Interface substitutions in a minibinder designed against a Cd(II)/Pb(II)-responsive regulator

The target was a Cd(II)/Pb(II)-responsive transcriptional regulator from Gammaproteobacteria, with the sequence: MKIGQLSELTGVSTETIRYYEKQKLLPMPARLANNYRSYDQSHVERLTFIKNCRAFDMTHEEIHQLLDEVNSPSTKDCSPINYIIQQHVLHLEARIEELMDLKARLTAIEQRCRRVHAADRCTIIEDIAKLEAIVPRTTHLNSTMHKKKEPKLLKVLD

The site lay near its N terminus. The starting design was an 87-residue minibinder: GMSAEEALKKLLAFVAEKISPDLNAPITPEQKAEFLEYGTILKAAMESNGKSYDLDPDKITTSEDVIDHAQDFDYFMEKYLAYAANQ

Predicted starting complex, target first:
């Protein structure tokens, strides 16, 4: 099938499909006589799998590990695959805690604005400027989230 | 000026006759200019039909880049002509 048909069937843009080929997540397609990319049903199935893994916020490295286990199982049971998923669940839990902390900080700023707004003055920009430095979010960068880092729910300081 | 159908026909002939089958081969400034003549018309046709299309001259450096864009335009025109025939 043509790359445009694959894109319509999967909802993945042609540019992203080509990117996944370069990242070796999607096998290189056959080339027709005009050098056009030609895909088959195995590409549809692989791309749907990749898309669903990305919807779970899985990294390209985590997807590679899953695909390697599917293609060359290291054991007879699902223990290696289950381990990969469990590690990703731990990363999601850490991300949830981080987002809950950010939400709590913004909620406190908004609630402070409501309490002092009787003078018709917005304090939100000043309150954001007074916060301790917020560590930048690293949600999609990271096999380093597989490294030992203890995410903690930070308390909002009043 | 040139219609989108004429631009596609010229683009496909240009790719077949002037673009190296070696996907990694660099394109010349002359080849890039000819490609962009057709590609700009086809991009405008896509956008007139509500399809945003990225055609960045700075990212078009190899035969593969030209062929990839040609495949995208060819698929669009196939769908566009089928849609127009049903009007």
């Amino acid at each position: 099938m043509k790359i445009g048909q694959l894109s319509e069937l999967t909802g993945v843009s042609t540019e992203t499909i080509r990117y996944y080929e370069k990242q070796k997540l999607l096998p290189m397609p056959a080339r027709l006589a005009n050098n056009y990319r030609s895909y088959d049903q195995s590409h549809v199935e692989r791309l749907t799998f990749i898309k669903n893994c990305r919807a779970f916020d899985m990294t390209h490295e985590e997807i590679h590990q899953l695909l390697d286990e599917v293609n060359s199982p290291s054991t007879k049971d699902c223990s290696p695959i289950n381990y990969i998923i469990q590690q990703h669940v731990l990363h999601l839990e850490a991300r949830i805690e981080e987002l809950m902390d950010l939400k709590a900080r913004l909620t406190a700023i908004e609630q402070r604005c409501r309490r002092v707004h009787a003078a018709d003055r917005c304090t939100i920009i000043e309150d954001i400027a007074k916060l301790e430095a917020i560590v930048p979010r690293t949600t999609h960068l990271n096999s380093t989230m597989h490294k030992k880092k203890e995410p903690k729910l930070l308390k909002v300081l009043d | 000026g040139m219609s989108a159908e004429e631009a596609l026909k010229k683009l496909l002939a240009f790719v077949a006759e002037k673009i190296s089958p070696d996907l990694n081969a660099p394109i010349t400034p002359e080849q890039k200019a000819e490609f962009l003549e057709y590609g700009t018309i086809l991009k405008a046709a896509m956008e007139s039909n509500g399809k945003s299309y990225d055609l960045d001259p700075d990212k078009i450096t190899t035969s593969e880049d030209v062929i990839d864009h040609a495949q995208d335009f060819d698929y669009f025109m196939e769908k566009y002509l089928a849609y127009a025939a049903n009007q």

On the target, the site comprised helical residues I3, G4, Q5, E8, T14, E15 and R18, strand residues R31, N35, Y36 and R37, and loop residue N34. The binder engaged it mainly through helix 3, assisted by a loop carrying P21 and L23. All structures were modelled, and each reported effect rested on computation rather than measurement. Each mutant was compared with the parent sequence, meaning the best design at that point, and all substitutions were in the binder.

The first mutant was E64D+D72L+Y75R. Binder E64 had formed salt bridges with target R31 and R37, and D72 with target R18, while Y75 lay against target K2, G4, Q5 and E8 and hydrogen-bonded to E8. With these substitutions, predicted affinity fell sharply. No reliable pose was obtained. Leucine cannot pair with arginine, and R75 added positive charge near an already basic site, so either could have contributed.

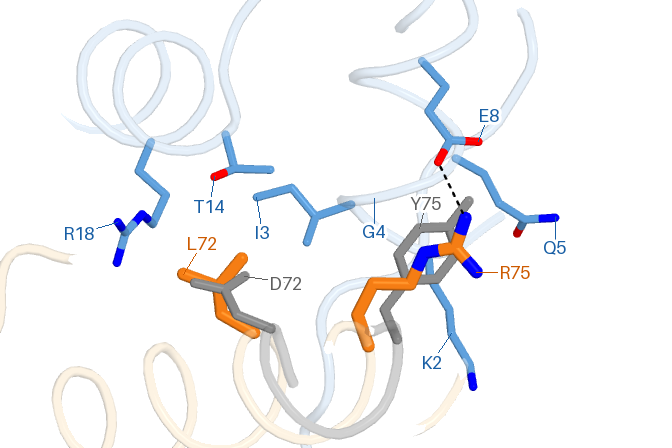
Binder Y75R and D72L near target K2, G4, Q5, E8 and R18, with old side chains in gray, new ones in orange and target residues in blue. Only one of the repeated predictions is pictured each time, with dashes for its possible hydrogen bonds; the text follows the consensus of the predictions, so the two can differ.

D74P+E78A replaced an aspartate that touched and hydrogen-bonded to target Y36 and a glutamate paired with target K2. The computed verdict for binding was severe impairment. The binder could not be placed with confidence. Proline lacks both the carboxylate and the backbone amide hydrogen, so it may have cost the bond to Y36 and distorted helix 3.

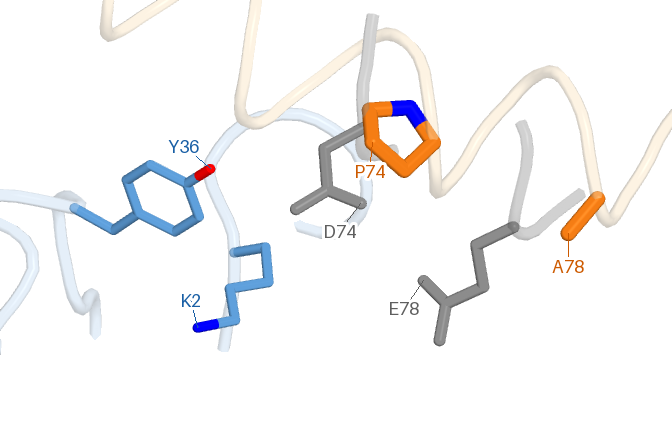
Binder D74P and E78A with target K2 and Y36.

In I67N+E78D, the original isoleucine had rested against target N35 and Y36, and the glutamate had paired with target K2. Once these changes were introduced, binding was expected to weaken. The bound arrangement was uncertain, but polar asparagine is plausibly a poorer partner for a tyrosine ring than isoleucine.

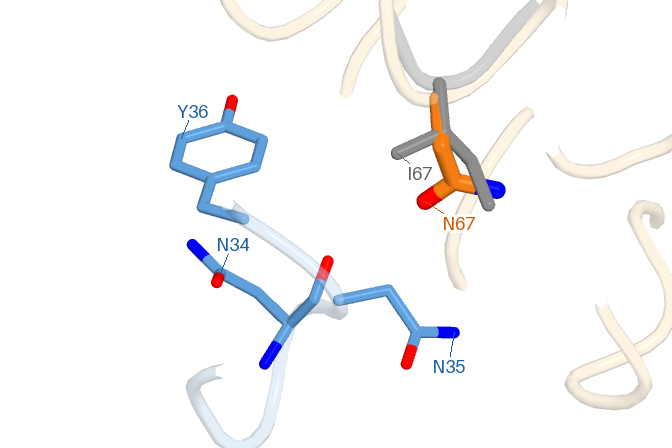
Binder I67N with target N34, N35 and Y36.

D68Y+Q71L+Y75Q altered successive turns of helix 3. Binder D68 had bridged target R18 and R37; Q71 had contacted target I3 and Y36 and hydrogen-bonded to the R37 backbone; Y75 had covered target K2, G4, Q5 and E8. According to the prediction, this mutant bound far worse than the parent sequence. No dependable pose emerged. Losing a charge, a hydrogen-bonding amide and an aromatic ring from their positions offered several possible causes.

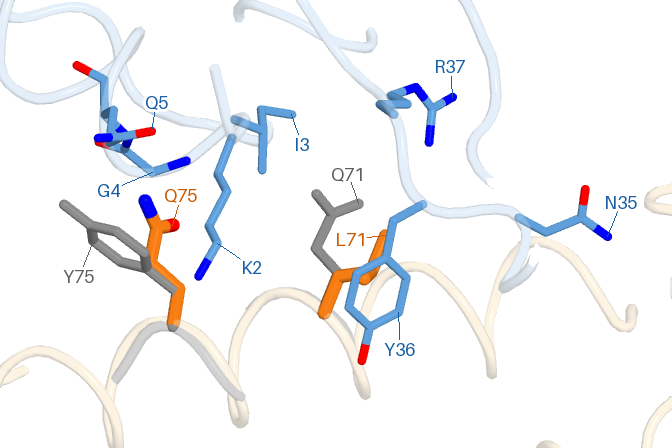
Binder Q71L and Y75Q, superimposed on the parent pose, with target I3, G4, Q5, Y36 and R37.

L23F+Q71G+K79D changed the loop leucine lying against target R31 and N35, the glutamine bonded to the target R37 backbone, and a lysine paired with target E8. When these entered the parent sequence, modelled binding was greatly weakened. The new contacts were unresolved. Glycine removes the side chain and tends to destabilize helices, while D79 might have repelled target E8.

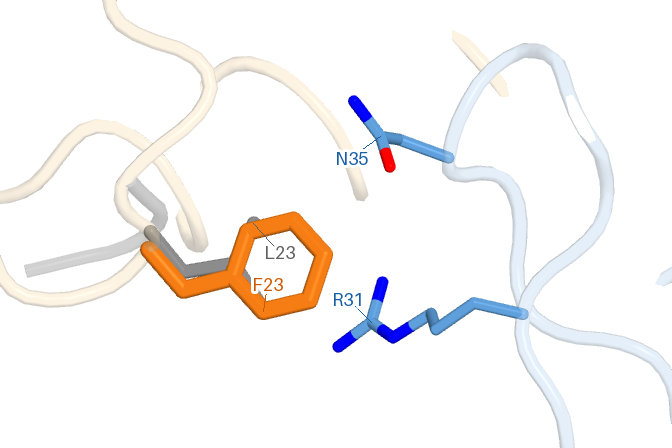
Binder L23F with target R31 and N35.

A70N+Q71H involved an alanine that only grazed target Y36 and the adjacent glutamine, which reached target I3, Y36 and R37. With this pair, affinity was predicted to decrease. The binder's placement was uncertain, although a rigid imidazole may have been unable to reproduce the glutamine's hydrogen bond to the target backbone.

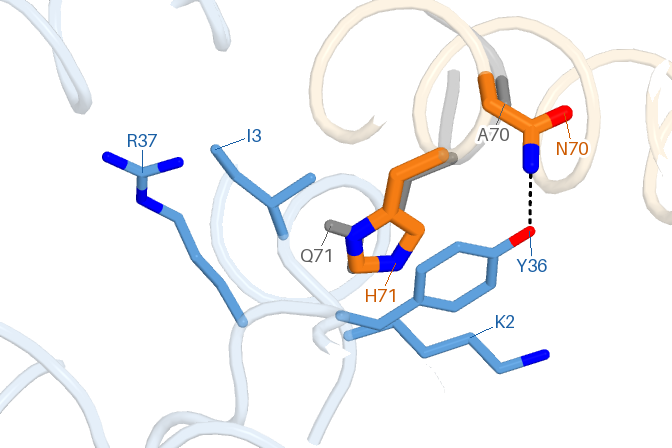
Binder Q71H and A70N with target I3, Y36 and R37.

In L23V+D68E, the leucine had contacted target R31 and N35. The aspartate had paired with target R18 and R37, also engaging R18 through packing and a backbone hydrogen bond. The predicted verdict was a large impairment, and no trustworthy complex was found. Both substitutions preserved chemical class, suggesting that side-chain length or shape mattered at one or both positions.

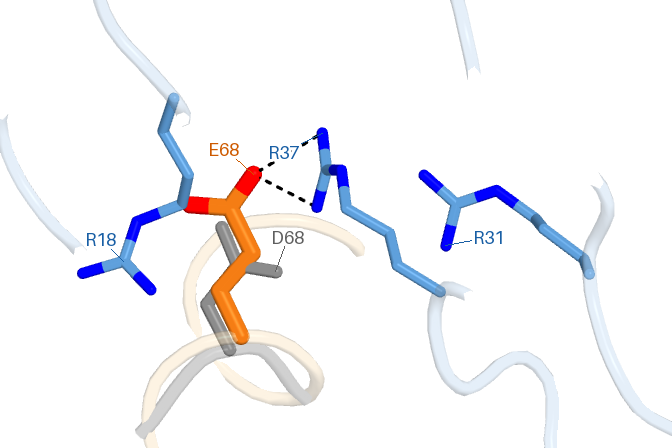
Binder D68E with target R18, R31 and R37.

E64I+E78K replaced the glutamate paired with target R31 and R37 and the one paired with target K2. With both introduced into the binder, binding was computed to weaken. The pose was ill defined, but exchanging acids for a hydrocarbon and a base probably reduced attraction to this arginine-rich site.

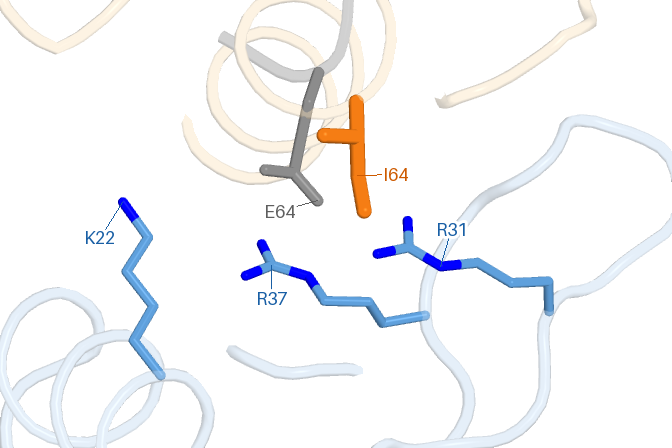
Binder E64I with target K22, R31 and R37.

P21T+Q71N changed a loop proline that made a backbone hydrogen bond with target N35, and the glutamine contacting target I3, Y36 and R37. The prediction had this mutant binding worse than the parent sequence. Its contacts could not be assigned. Asparagine may have been too short to reach the target backbone, or the loop may have loosened without proline.

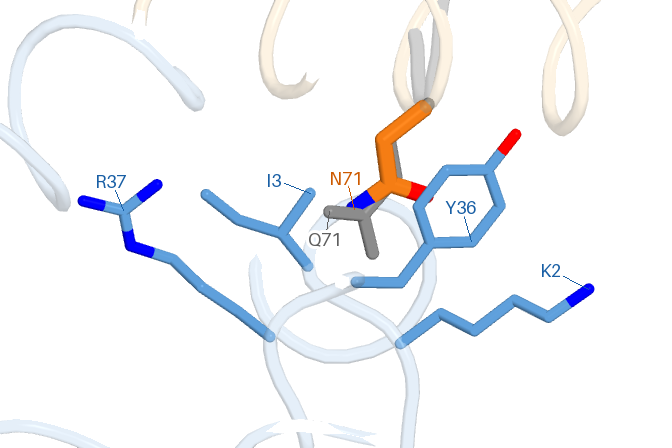
Binder Q71N with target I3, Y36 and R37.

Q71E+E78T+L81N replaced the same glutamine, the glutamate paired with target K2, and a helix 3 leucine with no persistent target contact. When these were introduced into the parent sequence, predicted binding improved. Binder E71 retained the packing against target I3 and Y36 and the hydrogen bond to the R37 backbone. Neither T78 nor N81 held a steady contact, and binder L23 no longer lay against target R31. Glutamate has the reach of glutamine and adds a charge that may suit the nearby arginines, although its contribution was not isolated. The salt bridge to target K2 was dispensable in this combination. This mutant became the parent sequence.

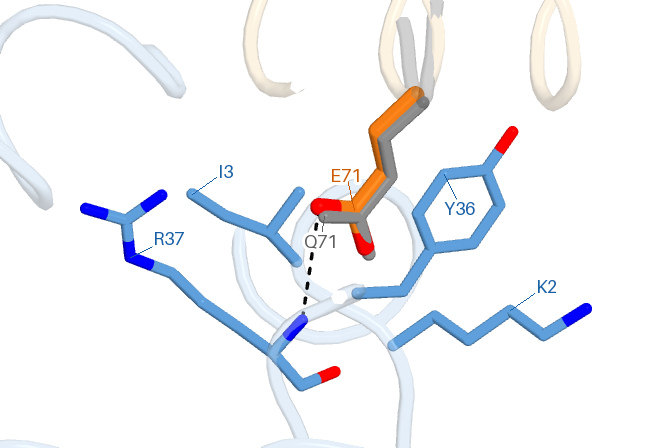
Binder Q71E with target K2, I3, Y36 and R37.

D54E+E64D+D72E exchanged one acid for another at each position. Binder loop residue D54 had sat near the like-charged target E15, E64 had paired with target R31 and R37, and D72 had paired with target R18 while hydrogen-bonding to target T14. With these exchanges, expected affinity dropped steeply. Yet all those interactions persisted, and E72 additionally packed against T14. Binder P21 lost its backbone hydrogen bond with target N35, perhaps reflecting a shifted fit, but the contacts did not explain so large an effect.

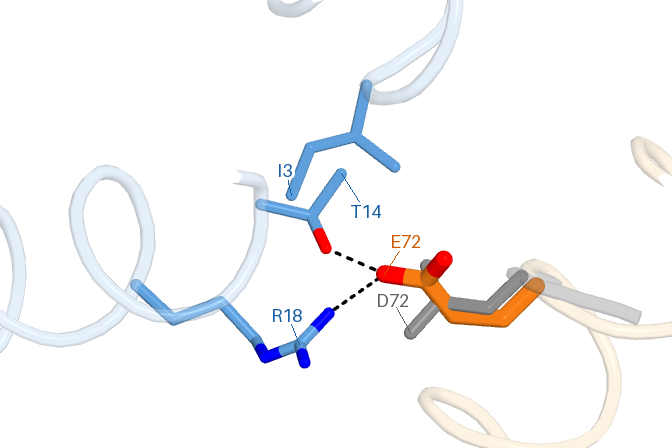
Binder D72E with target I3, T14 and R18.

In D68P+D74N+K79R, binder D68 had bridged target R18 and R37, D74 had hydrogen-bonded to target Y36, and K79 had touched and paired with target E8. The modelled verdict was severe impairment. No credible pose remained. Proline was a likely contributor, since it removed a central carboxylate and fits poorly within a helix, but the milder changes could not be excluded.

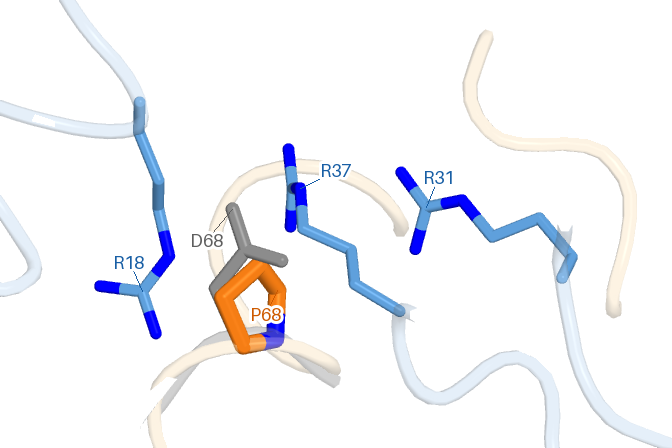
Binder D68P, superimposed on the parent pose, with target R18, R31 and R37.

E71I+D72T+K79H replaced the glutamate contacting target I3, Y36 and R37, the aspartate engaging target T14 and R18, and the lysine paired with target E8. After their introduction, binding was predicted to weaken greatly. The interface could not be reliably modelled. Charge complementarity probably suffered, and adjacent beta-branched residues may also have destabilized helix 3.

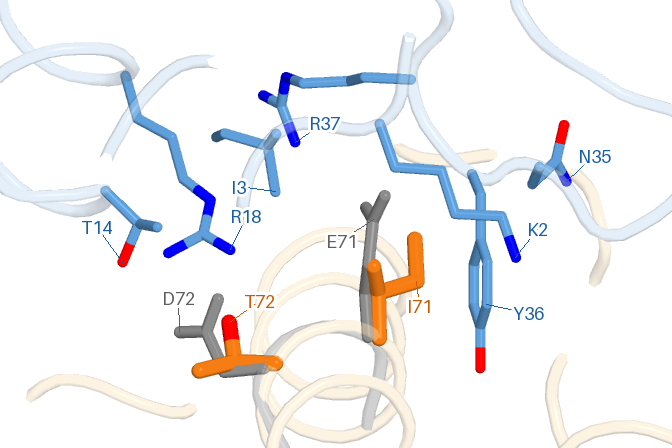
Binder E71I and D72T, superimposed on the parent pose, with target I3, T14, R18, Y36 and R37.

D22N+A70M changed a loop aspartate without lasting target contact and the helix 3 alanine that scarcely reached target Y36. According to the prediction, this mutant bound better than the parent sequence. Binder M70 packed against Y36 and made a backbone hydrogen bond with it, whereas N22 still had no steady partner. Elsewhere, binder E71 gained a salt bridge with target R18 and packing against R37, and binder L23 regained contact with target R31. Binder Y75 stopped packing against target E8 but kept its hydrogen bond. The long, flexible methionine may have filled space beside the Y36 ring and settled the helix against the site, though an effect of D22N could not be separated. Both substitutions were carried forward into the parent sequence.

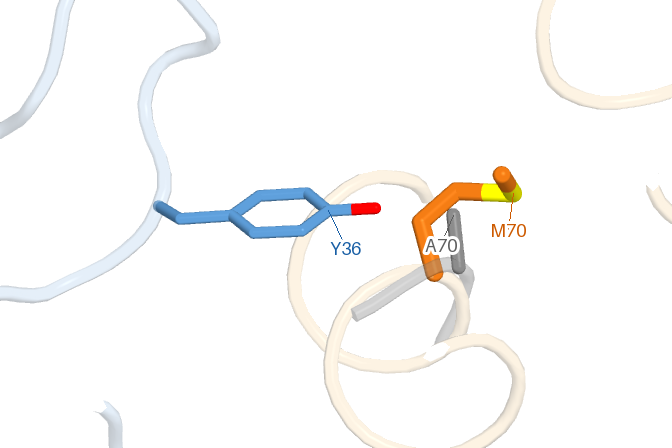
Binder A70M with target Y36.

In E64D+I67T+D74V, binder E64 had paired with target R31 and R37, I67 had rested on target N35 and Y36, and D74 had hydrogen-bonded to Y36. With this combination, computed affinity decreased sharply. The binding geometry was unresolved. The smaller threonine and the nonpolar valine could both have loosened the hold on target Y36.

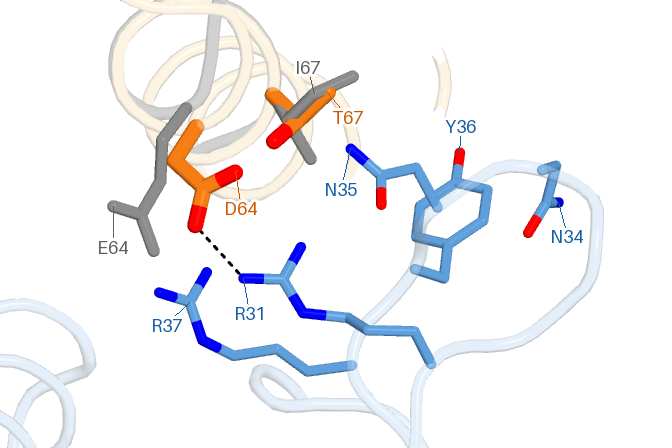
Binder I67T and E64D with target R31, N35, Y36 and R37.

L23M+D68K altered the leucine against target R31 and N35 and the aspartate bridging target R18 and R37. The verdict for predicted binding was a major impairment. No convincing pose was found. Lysine would place positive charge beside those arginines, making repulsion a reasonable explanation, although the loop substitution may have added to it.

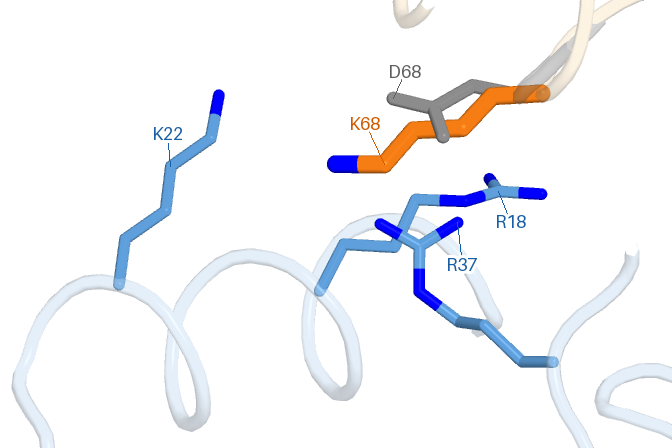
Binder D68K, superimposed on the parent pose, with target R18, K22 and R37.

E71W+D72N replaced neighboring acids. Binder E71 had packed against target I3, Y36 and R37, paired with R18 and R37, and bonded to the R37 backbone; D72 had engaged target T14 and R18. With these substitutions in the binder, binding was expected to become far weaker. The new contacts were indeterminate. Both charges were removed, and tryptophan may have been too bulky for the space glutamate occupied.

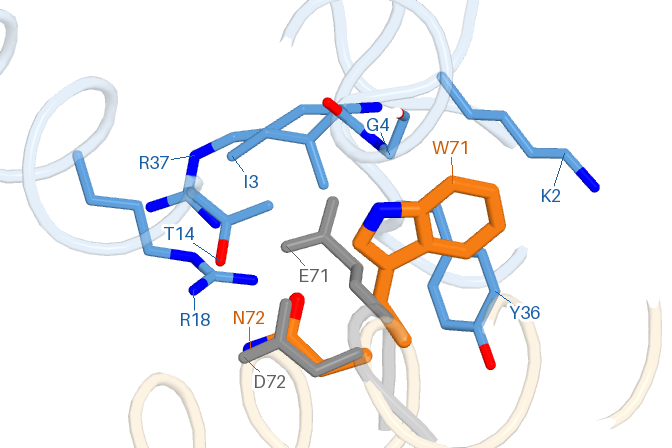
Binder E71W and D72N, superimposed on the parent pose, with target I3, T14, R18, Y36 and R37.

The best design overall carried D22N+A70M+Q71E+E78T+L81N. It had a confidently modelled interface and was predicted to bind far better than the starting design. Its sequence was: GMSAEEALKKLLAFVAEKISPNLNAPITPEQKAEFLEYGTILKAAMESNGKSYDLDPDKITTSEDVIDHMEDFDYFMTKYNAYAANQ

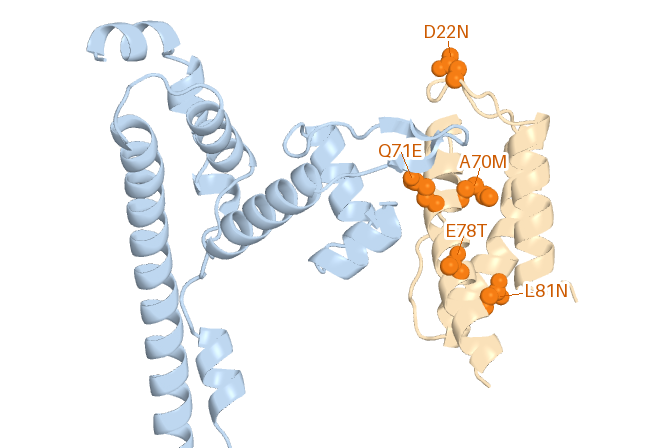
The final complex, with the target in pale blue, the binder in pale orange and side chains differing from the start as orange spheres.

Taken together, the predictions favored an acidic face on helix 3, with binder E64, D68, E71 and D72 meeting target R18, R31 and R37. At position 71 they favored glutamate, which combined charge with enough reach to bond to the target backbone. Around target Y36 they favored hydrophobic side chains at binder positions 67 and 70 and a hydrogen-bonding aspartate at 74. Binder Y75 covered target G4 and Q5 and joined K79 in engaging target E8, while binder P21 and L23 held the loop against target N35. Binder positions 22, 78 and 81 needed no steady contact.

Because every mutant combined substitutions, these preferences remained inferences. The predictions disfavored combinations that neutralized or reversed the central acids, put proline or glycine in helix 3, or placed shorter, aromatic or aliphatic side chains at position 71. Conserving charge was no guarantee either, as every mutant containing E64D, D68E or D72E was predicted to bind far worse than its parent sequence.